# An antibody Fv against Bacillus subtilis chorismate mutase AroH

The target, AroH: MMIRGIRGATTVERDTEEEILQKTKQLLEKIIEENHTKPEDVVQMLLSATPDLHAVFPAKAVRELSGWQYVPVTCMQEMDVTGGLKKCIRVMMTVQTDVPQDQIRHVYLEKVVVLRPDLSLTKNTEL

The starting Fv: VH: QITLKESGPTLVKPTQTLTLTCTFSGFSFFDELLAMSWIRQPPGKALEWLASIYEDDVKFYNPSLKSRLTVTKDTSKNQVVLTMTNMDPVDTATYYCARRNIFGFDYWGQGTLVTVSS VL: DIQMTQSPSSLSTSVGDRVTITCRASQDVSKFLAWYQQKPGKAPKLLIYDVSDLQSGVASRFSGSGSGTDFTFTISSLQPEDVATYFCQQYLDYPLTFGQGTKLEIK

Predicted starting complex, target first:
Amino acid sequence: MMIRGIRGATTVERDTEEEILQKTKQLLEKIIEENHTKPEDVVQMLLSATPDLHAVFPAKAVRELSGWQYVPVTCMQEMDVTGGLKKCIRVMMTVQTDVPQDQIRHVYLEKVVVLRPDLSLTKNTEL
Amino acid sequence: QITLKESGPTLVKPTQTLTLTCTFSGFSFFDELLAMSWIRQPPGKALEWLASIYEDDVKFYNPSLKSRLTVTKDTSKNQVVLTMTNMDPVDTATYYCARRNIFGFDYWGQGTLVTVSS
Amino acid sequence: DIQMTQSPSSLSTSVGDRVTITCRASQDVSKFLAWYQQKPGKAPKLLIYDVSDLQSGVASRFSGSGSGTDFTFTISSLQPEDVATYFCQQYLDYPLTFGQGTKLEIK
């Protein structure tokens, strides 16, 4: 039994409650699917948003996940530094698992995929 | 304050290898959502992207130049290095170091003019 | 590779005039388009990203619109300090590519 970090990021087009919750939920669901994550195995979840997002705590999206009510979740603001990113939501999920570190499937959605096409879950198998 | 500065030779002979160093400050290159990049501009012509490198050492190269380009980094020195082999007079250009995020190139160095001639 | 074509290649107009520059992509780039300003002897400066979003510190007289393959950059009222060359750039796909530029001058 090992402790591993699972990272993810996504973006929104608008600072609205609806879009922030939708994109956060999609990100979490994809992480769960790709890593076969069970809520019982999650030590904690940290969610961050860039300072330009004000409409809602992304952590509220966890309430839409059946069985996740006991997982501790904290929202943070990404540091508001010069040249910092905008419109971005990030997750760090700490899990108990037997999966080796190099086999953890980190998940990047929306505009983040365009920056890192090497991390696309469908394209990296084509040589 | 974020700064990027290119350094290296300003005159190179045909067939020689060009090595340029970008030294940056004012931000940490540990964010997986940033890339350091090299872009050139021949006098009076369009910008041409050359290469990008990420903190986890993932690299992308312009495919038309890929066989001639190598990009590396030294995070302890806040440096990114471009090597371009077999220089030709058509490679005469201003070479820029630039930072890429998910929204484009938000910070640029001042550029360094590299002239390739006999 | 995605080619970016700008129009016009140069433009001369008066202070206070509205300036319009167009950019066409050879393929659909969705909203992954930026505009840069480059003054003589200087590096490019990012003005607009995501077609229409102003970079921090950029004057509100600059704007952008469009989607897919056809994009427009506008200066609502030209100022003397706006004399520069303007470039569009797609960032949907590698290799990243730029328009050839539009040189803007004041009469």

HC and LC mark the antibody's heavy and light chains, and residues with neither label are the target's. Numbering is sequential along each chain. All structures and binding outcomes here come from computation, and none has been measured.

The site combines hydrophobic Leu85, Val112, Val114, Leu115 and Pro117 with basic Arg7, Lys86, Lys87, Arg90, Lys111 and Arg116. Glu13, Glu78 and Asp118 add negative charge.

## The CDR-H3 tip and the charged flanks

Does HC I102L raise, lower or preserve binding?

Result: It raises predicted binding slightly and is carried forward. In CDR-H3, HC Ile102 rests on Leu85 and Leu115. Leucine keeps these and also reaches Cys88, Lys111 and Val112. Branching farther from the backbone probably lets it fill this hydrophobic patch better.

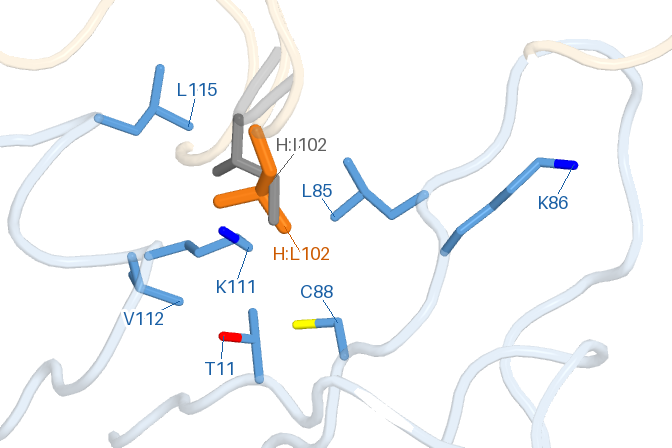
HC I102L, old side chain gray and new orange, with target residues including Leu85, Cys88, Val112 and Leu115 in blue. The close-ups each come from a single predicted structure, whose polar contacts are dashed; some don't hold up in repeat predictions, and the text doesn't count them.

What is the verdict on HC E32D + HC R99Q + HC L102Y + LC L92Y: tighter, looser or the same?

Result: Looser, in the model. HC Tyr102 hydrogen-bonds to the Lys86 backbone but gives up Cys88 and Val112. HC Asp32 keeps the salt bridges to Arg7 and Arg90 while losing a hydrogen bond to Tyr108. HC Gln99 still bonds to the Gly83 backbone, and LC Tyr92 only grazes Val114. A large, polar-tipped ring may fit the hydrophobic patch poorly, though no substitution is tested alone.

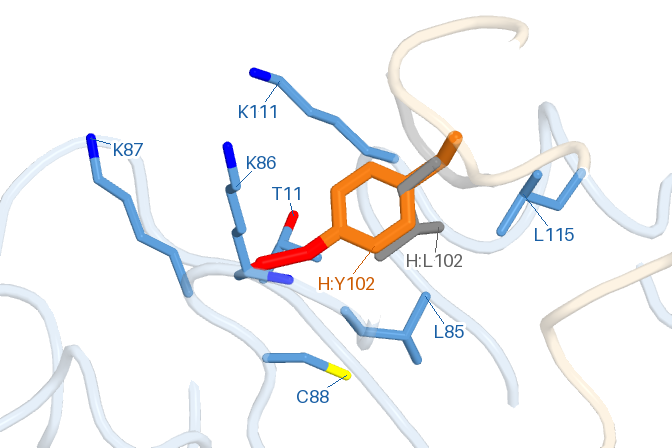
HC L102Y with Thr11, Leu85, Lys86, Lys111 and Leu115.

Would swapping the best design so far for HC E32D + HC F60I improve our hit?

Result: No, it is a predicted setback. This time HC Asp32, in CDR-H1, retains the glutamate's partners, including Tyr108. In CDR-H2, HC Phe60 lies against Pro117 and Asp118, whereas isoleucine merely brushes Pro117 and Leu127. Aromatic rings stack well on proline, so that loss may matter, as may the shorter acid.

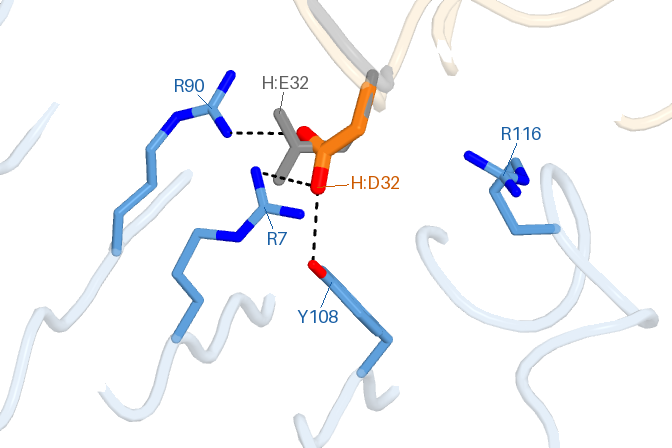
HC E32D with Arg7, Arg90, Tyr108 and Arg116.

Does LC D53W strengthen, weaken or preserve binding?

Result: It weakens computed binding. LC Asp53, in CDR-L2, forms a salt bridge with Lys87, which tryptophan hardly reaches. A new bridge from LC Lys31 to Glu13 apparently fails to compensate.

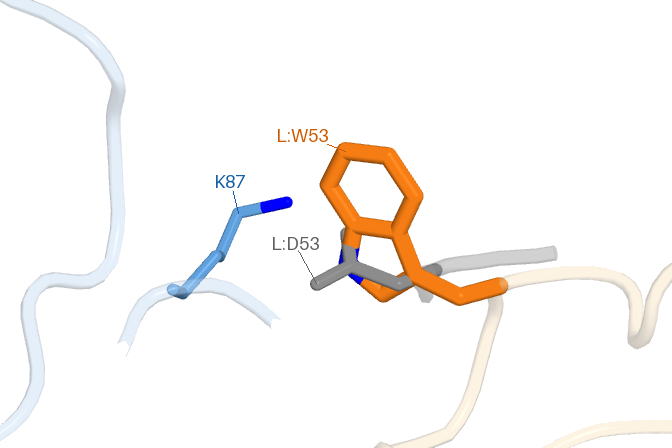
LC D53W beside Lys87.

## Aromatic side chains around the site

Is HC Y54F + LC F32Y tighter, looser or the same?

Result: Tighter by prediction, and both substitutions are kept. HC Phe54 stays against Leu115 and Arg116 without the tyrosine's hydrogen bond to the Leu115 backbone. LC Tyr32 covers Lys111 and Val114 as phenylalanine does. Elsewhere, HC Asp31 and HC Leu34 settle onto Leu85, and HC Asp56 no longer sits near the like-charged Asp118. The gain may reflect this resettling, and neither substitution can claim it alone.

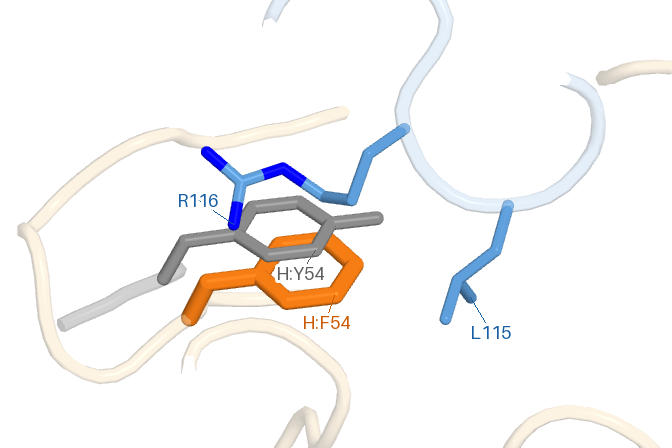
HC Y54F with Leu115 and Arg116.

Would HC F103D + LC L92Y improve on the best design so far?

Result: No, the model sees a lateral change. HC Phe103 leans on Lys86, Lys87 and Lys111, while aspartate forms salt bridges with Lys86 and Lys111. Lysine offers both a hydrocarbon stem and a charged tip, so this may be an even trade. LC position 92 remains at the fringe of Val114.

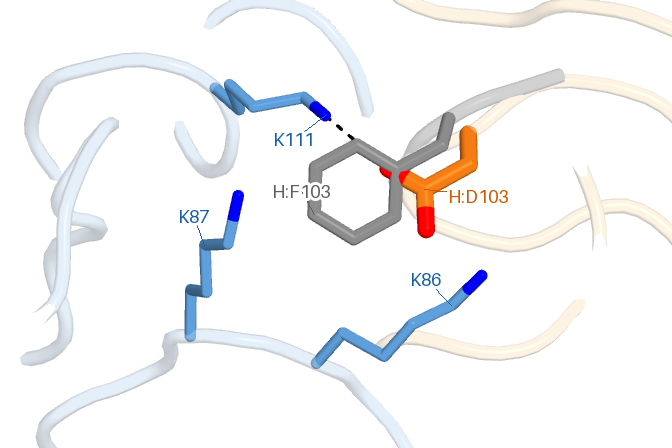
HC F103D with Lys86, Lys87 and Lys111.

Does HC E32W + LC Y49W raise, lower or preserve binding?

Result: It preserves predicted binding and is not adopted. HC Trp32 exchanges the bridges to Arg7 and Arg90 for packing against Arg7, Tyr108, Val112 and Leu119. In the framework, LC Trp49 lies on Lys86 and Lys87, where tyrosine makes little contact. Added packing plausibly offsets the lost charge pairing.

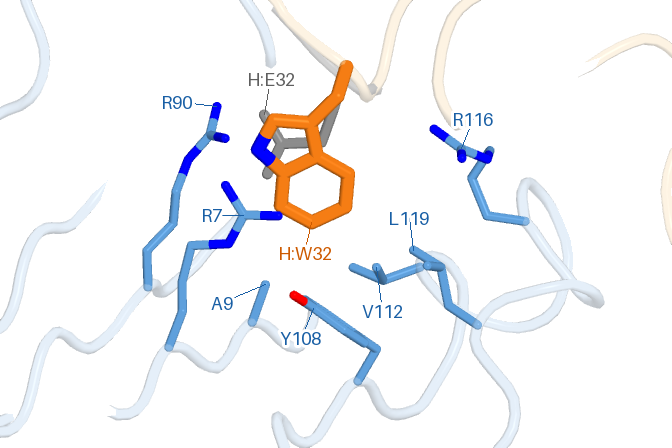
HC E32W with Arg7, Arg90, Tyr108, Val112 and Leu119.

## The rim and its neighbouring loops

What about LC L92D: tighter, looser or the same?

Result: The same, as computed, so leucine stays. Either side chain at this CDR-L3 position only skims Val114, which probably leaves its chemistry little to act on.

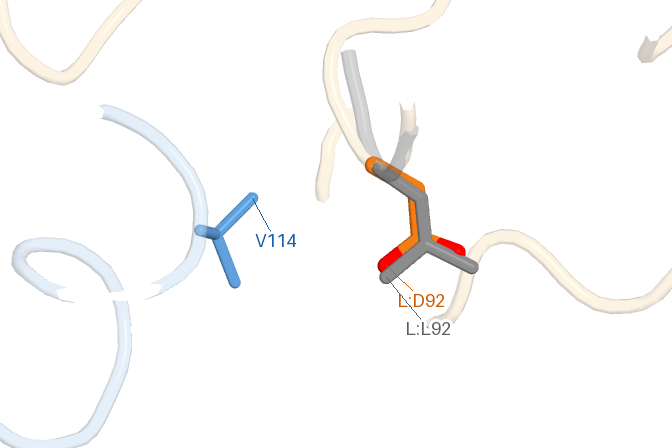
LC L92D near Val114.

Would switching to LC K31Y improve our hit?

Result: No, it is a sideways move in the model. In CDR-L1, LC Lys31 scarcely meets Glu13, while tyrosine rests against it, and LC Tyr32 gains a hydrogen bond to the Lys111 backbone. HC Asp56 again approaches Asp118, perhaps cancelling any benefit.

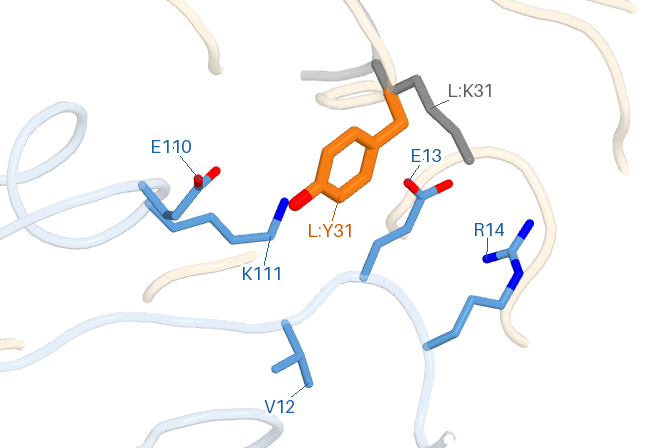
LC K31Y with Glu13, Arg14 and Lys111.

Does HC L34I increase, reduce or maintain binding?

Result: It maintains modelled binding and is set aside. Both isomers touch Leu85 from CDR-H1. A salt bridge appears between LC Asp53 and Arg14 as the one between HC Glu32 and Arg7 disappears.

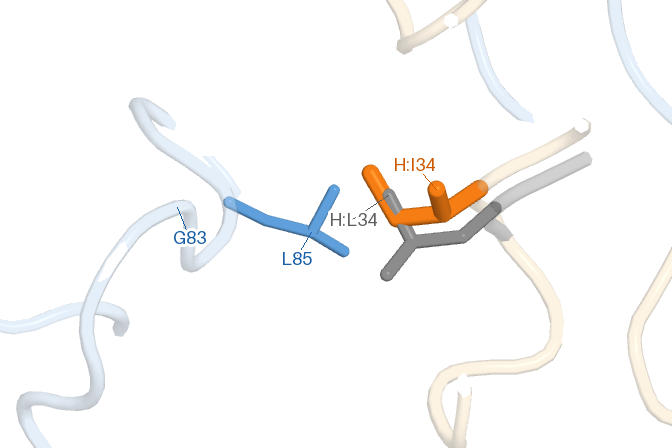
HC L34I with Gly83 and Leu85.

What is the verdict on HC F103S + LC K31Y + LC L92Y + LC L96P: tighter, looser or the same?

Result: Tighter by prediction, making this variant the best design so far. HC Ser103 replaces the ring's packing among the lysines with a hydrogen bond to Lys111. LC Tyr31 lies against Glu13 and Lys111, LC Tyr92 grazes Val114, and LC position 96 has no lasting target contact before or after. Nearby, HC Leu102 regains Cys88, LC Tyr49 meets Lys86 and LC Tyr94 meets Leu115. A smaller side chain may let its neighbours close in, but the gain belongs to the combination.

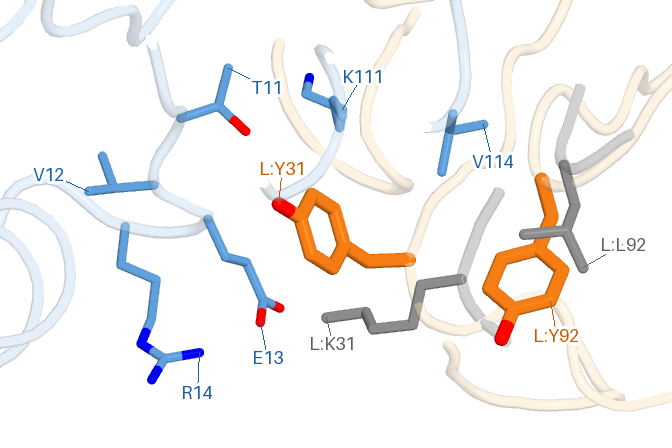
LC K31Y + LC L92Y with Glu13, Lys111 and Val114.

Would HC S28L + LC Q55D give us a better binder?

Result: No, predicted binding is about level. Neither position, in CDR-H1 and CDR-L2 respectively, engages the target consistently with its old or new side chain.

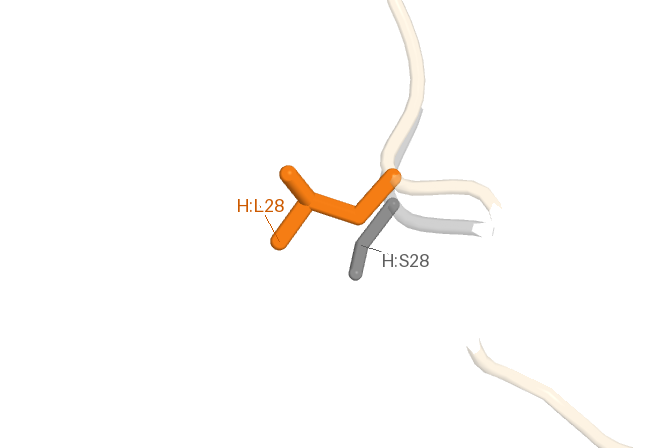
HC S28L, with no target residue close enough to draw.

## Around Lys111 and Leu115

Does LC D50W + LC Y92V raise, lower or preserve binding?

Result: It lowers predicted binding sharply. LC Asp50 forms salt bridges with Lys87 and Lys111. Tryptophan lies across these and Lys86 but cannot balance their charge, and the hydrogen bond from HC Ser103 to Lys111 also goes. LC Val92 is as marginal to Val114 as tyrosine. Lost charge pairing is the likelier cause, although the substitutions are not separated.

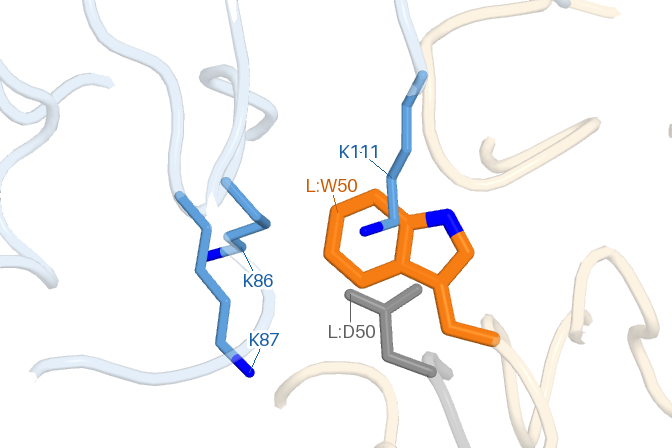
LC D50W with Lys86, Lys87 and Lys111.

Is LC Y94R tighter, looser or the same?

Result: The same in the model, so tyrosine stays. Arginine preserves this CDR-L3 position's hydrogen bond to the Leu115 backbone but drops the packing against Leu115 and Pro117. The contacts do not explain why that costs so little.

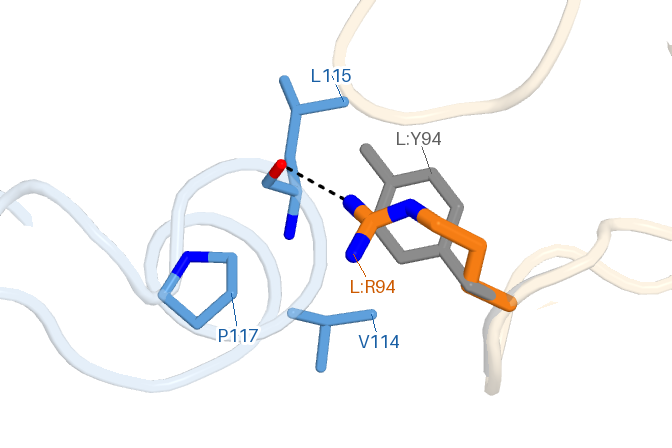
LC Y94R with Val114, Leu115 and Pro117.

Would moving to HC R100A + LC Q55D improve our hit?

Result: Yes, a slight predicted improvement, and both are carried forward. HC Arg100 touches Leu115, while alanine has no stable contact, and LC position 55 stays uninvolved. HC Leu102 gains a backbone hydrogen bond to Lys111. Both substitutions make the Fv less positive, which may suit this basic site, though LC Q55D brings no gain when paired with HC S28L.

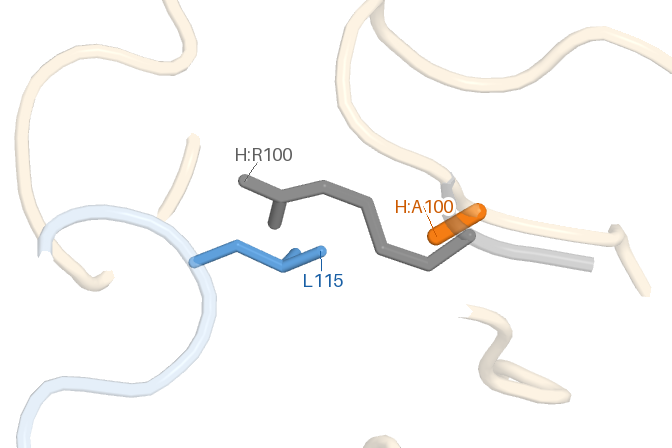
HC R100A near Leu115.

Does HC V58L strengthen, weaken or preserve binding?

Result: It preserves computed binding, and valine is retained. Either residue sits against Arg116 and Asp118 from CDR-H2, so the extra carbon finds no new partner.

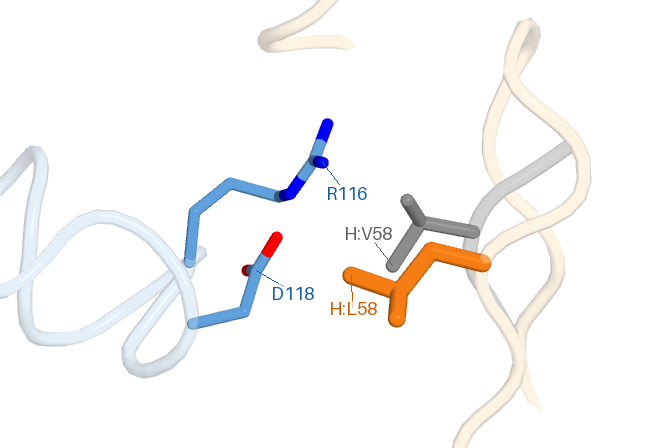
HC V58L with Arg116 and Asp118.

How does HC D31E + LC Y94R come out: tighter, looser or the same?

Result: Looser, by prediction. HC Glu31 keeps the bridge to Arg90, remains near the like-charged Glu78 and adds contact with Leu85. LC Arg94 bonds to the Val114 and Leu115 backbones but lacks the ring's packing on Leu115, and HC Leu102 loses its hydrogen bond to Lys111. Since LC Y94R alone is neutral in an earlier background, the longer acid or the combination may be responsible.

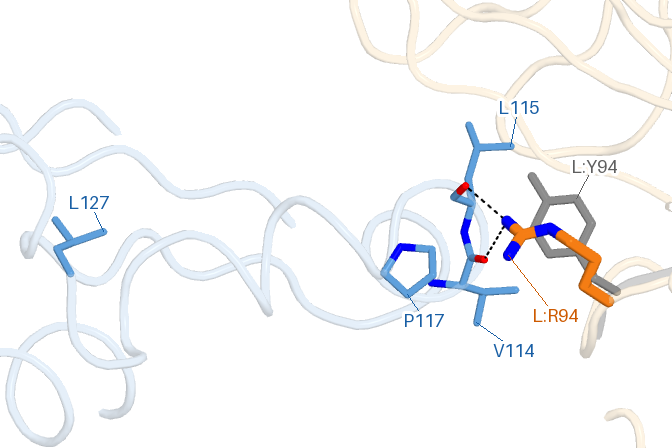
LC Y94R with Val114, Leu115, Pro117 and Leu127.

## The whole interface

The best design overall carries HC Y54F + R100A + I102L + F103S and LC K31Y + F32Y + Q55D + L92Y + L96P. It is predicted to bind far better than the start, with a confidently modelled interface.

Its sequence: VH: QITLKESGPTLVKPTQTLTLTCTFSGFSFFDELLAMSWIRQPPGKALEWLASIFEDDVKFYNPSLKSRLTVTKDTSKNQVVLTMTNMDPVDTATYYCARANLSGFDYWGQGTLVTVSS VL: DIQMTQSPSSLSTSVGDRVTITCRASQDVSYYLAWYQQKPGKAPKLLIYDVSDLDSGVASRFSGSGSGTDFTFTISSLQPEDVATYFCQQYYDYPPTFGQGTKLEIK

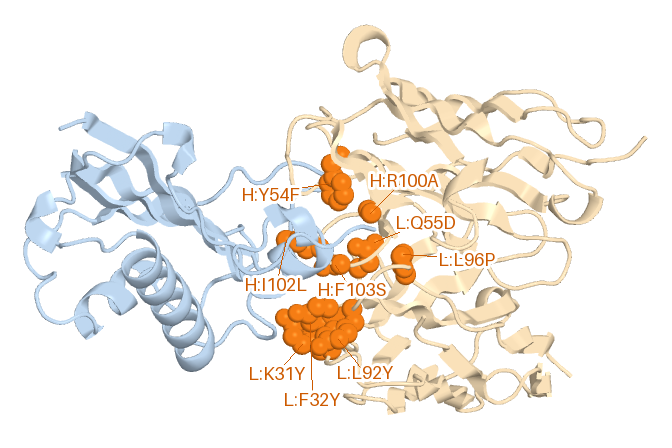
The final complex, target pale blue and binder pale orange, with side chains that differ from the start as orange spheres.

What does AroH want from a binder? The predictions favor leucine at HC 102, set among Leu85, Cys88, Val112 and Leu115. Around it, the favored design places rings at HC 54, HC 60 and LC 94 along Leu115 to Pro117, and at LC 31 and LC 32 beside Lys111. Small side chains at HC 100 and HC 103 do well, though only tested in combinations.

The predictions also favor aspartate at LC 53, and probably LC 50, facing the lysines. HC Asp31 and HC Glu32 pair with the arginines, although a variant with tryptophan at HC 32 holds level.

They argue against replacing those light-chain acids with tryptophan and, less certainly, against HC Glu31, HC Asp32, HC Ile60 and HC Tyr102, each seen only in combinations that fare worse. Conservative swaps at HC 34 and HC 58, or changes at the fringe such as LC 92, are expected to offer little.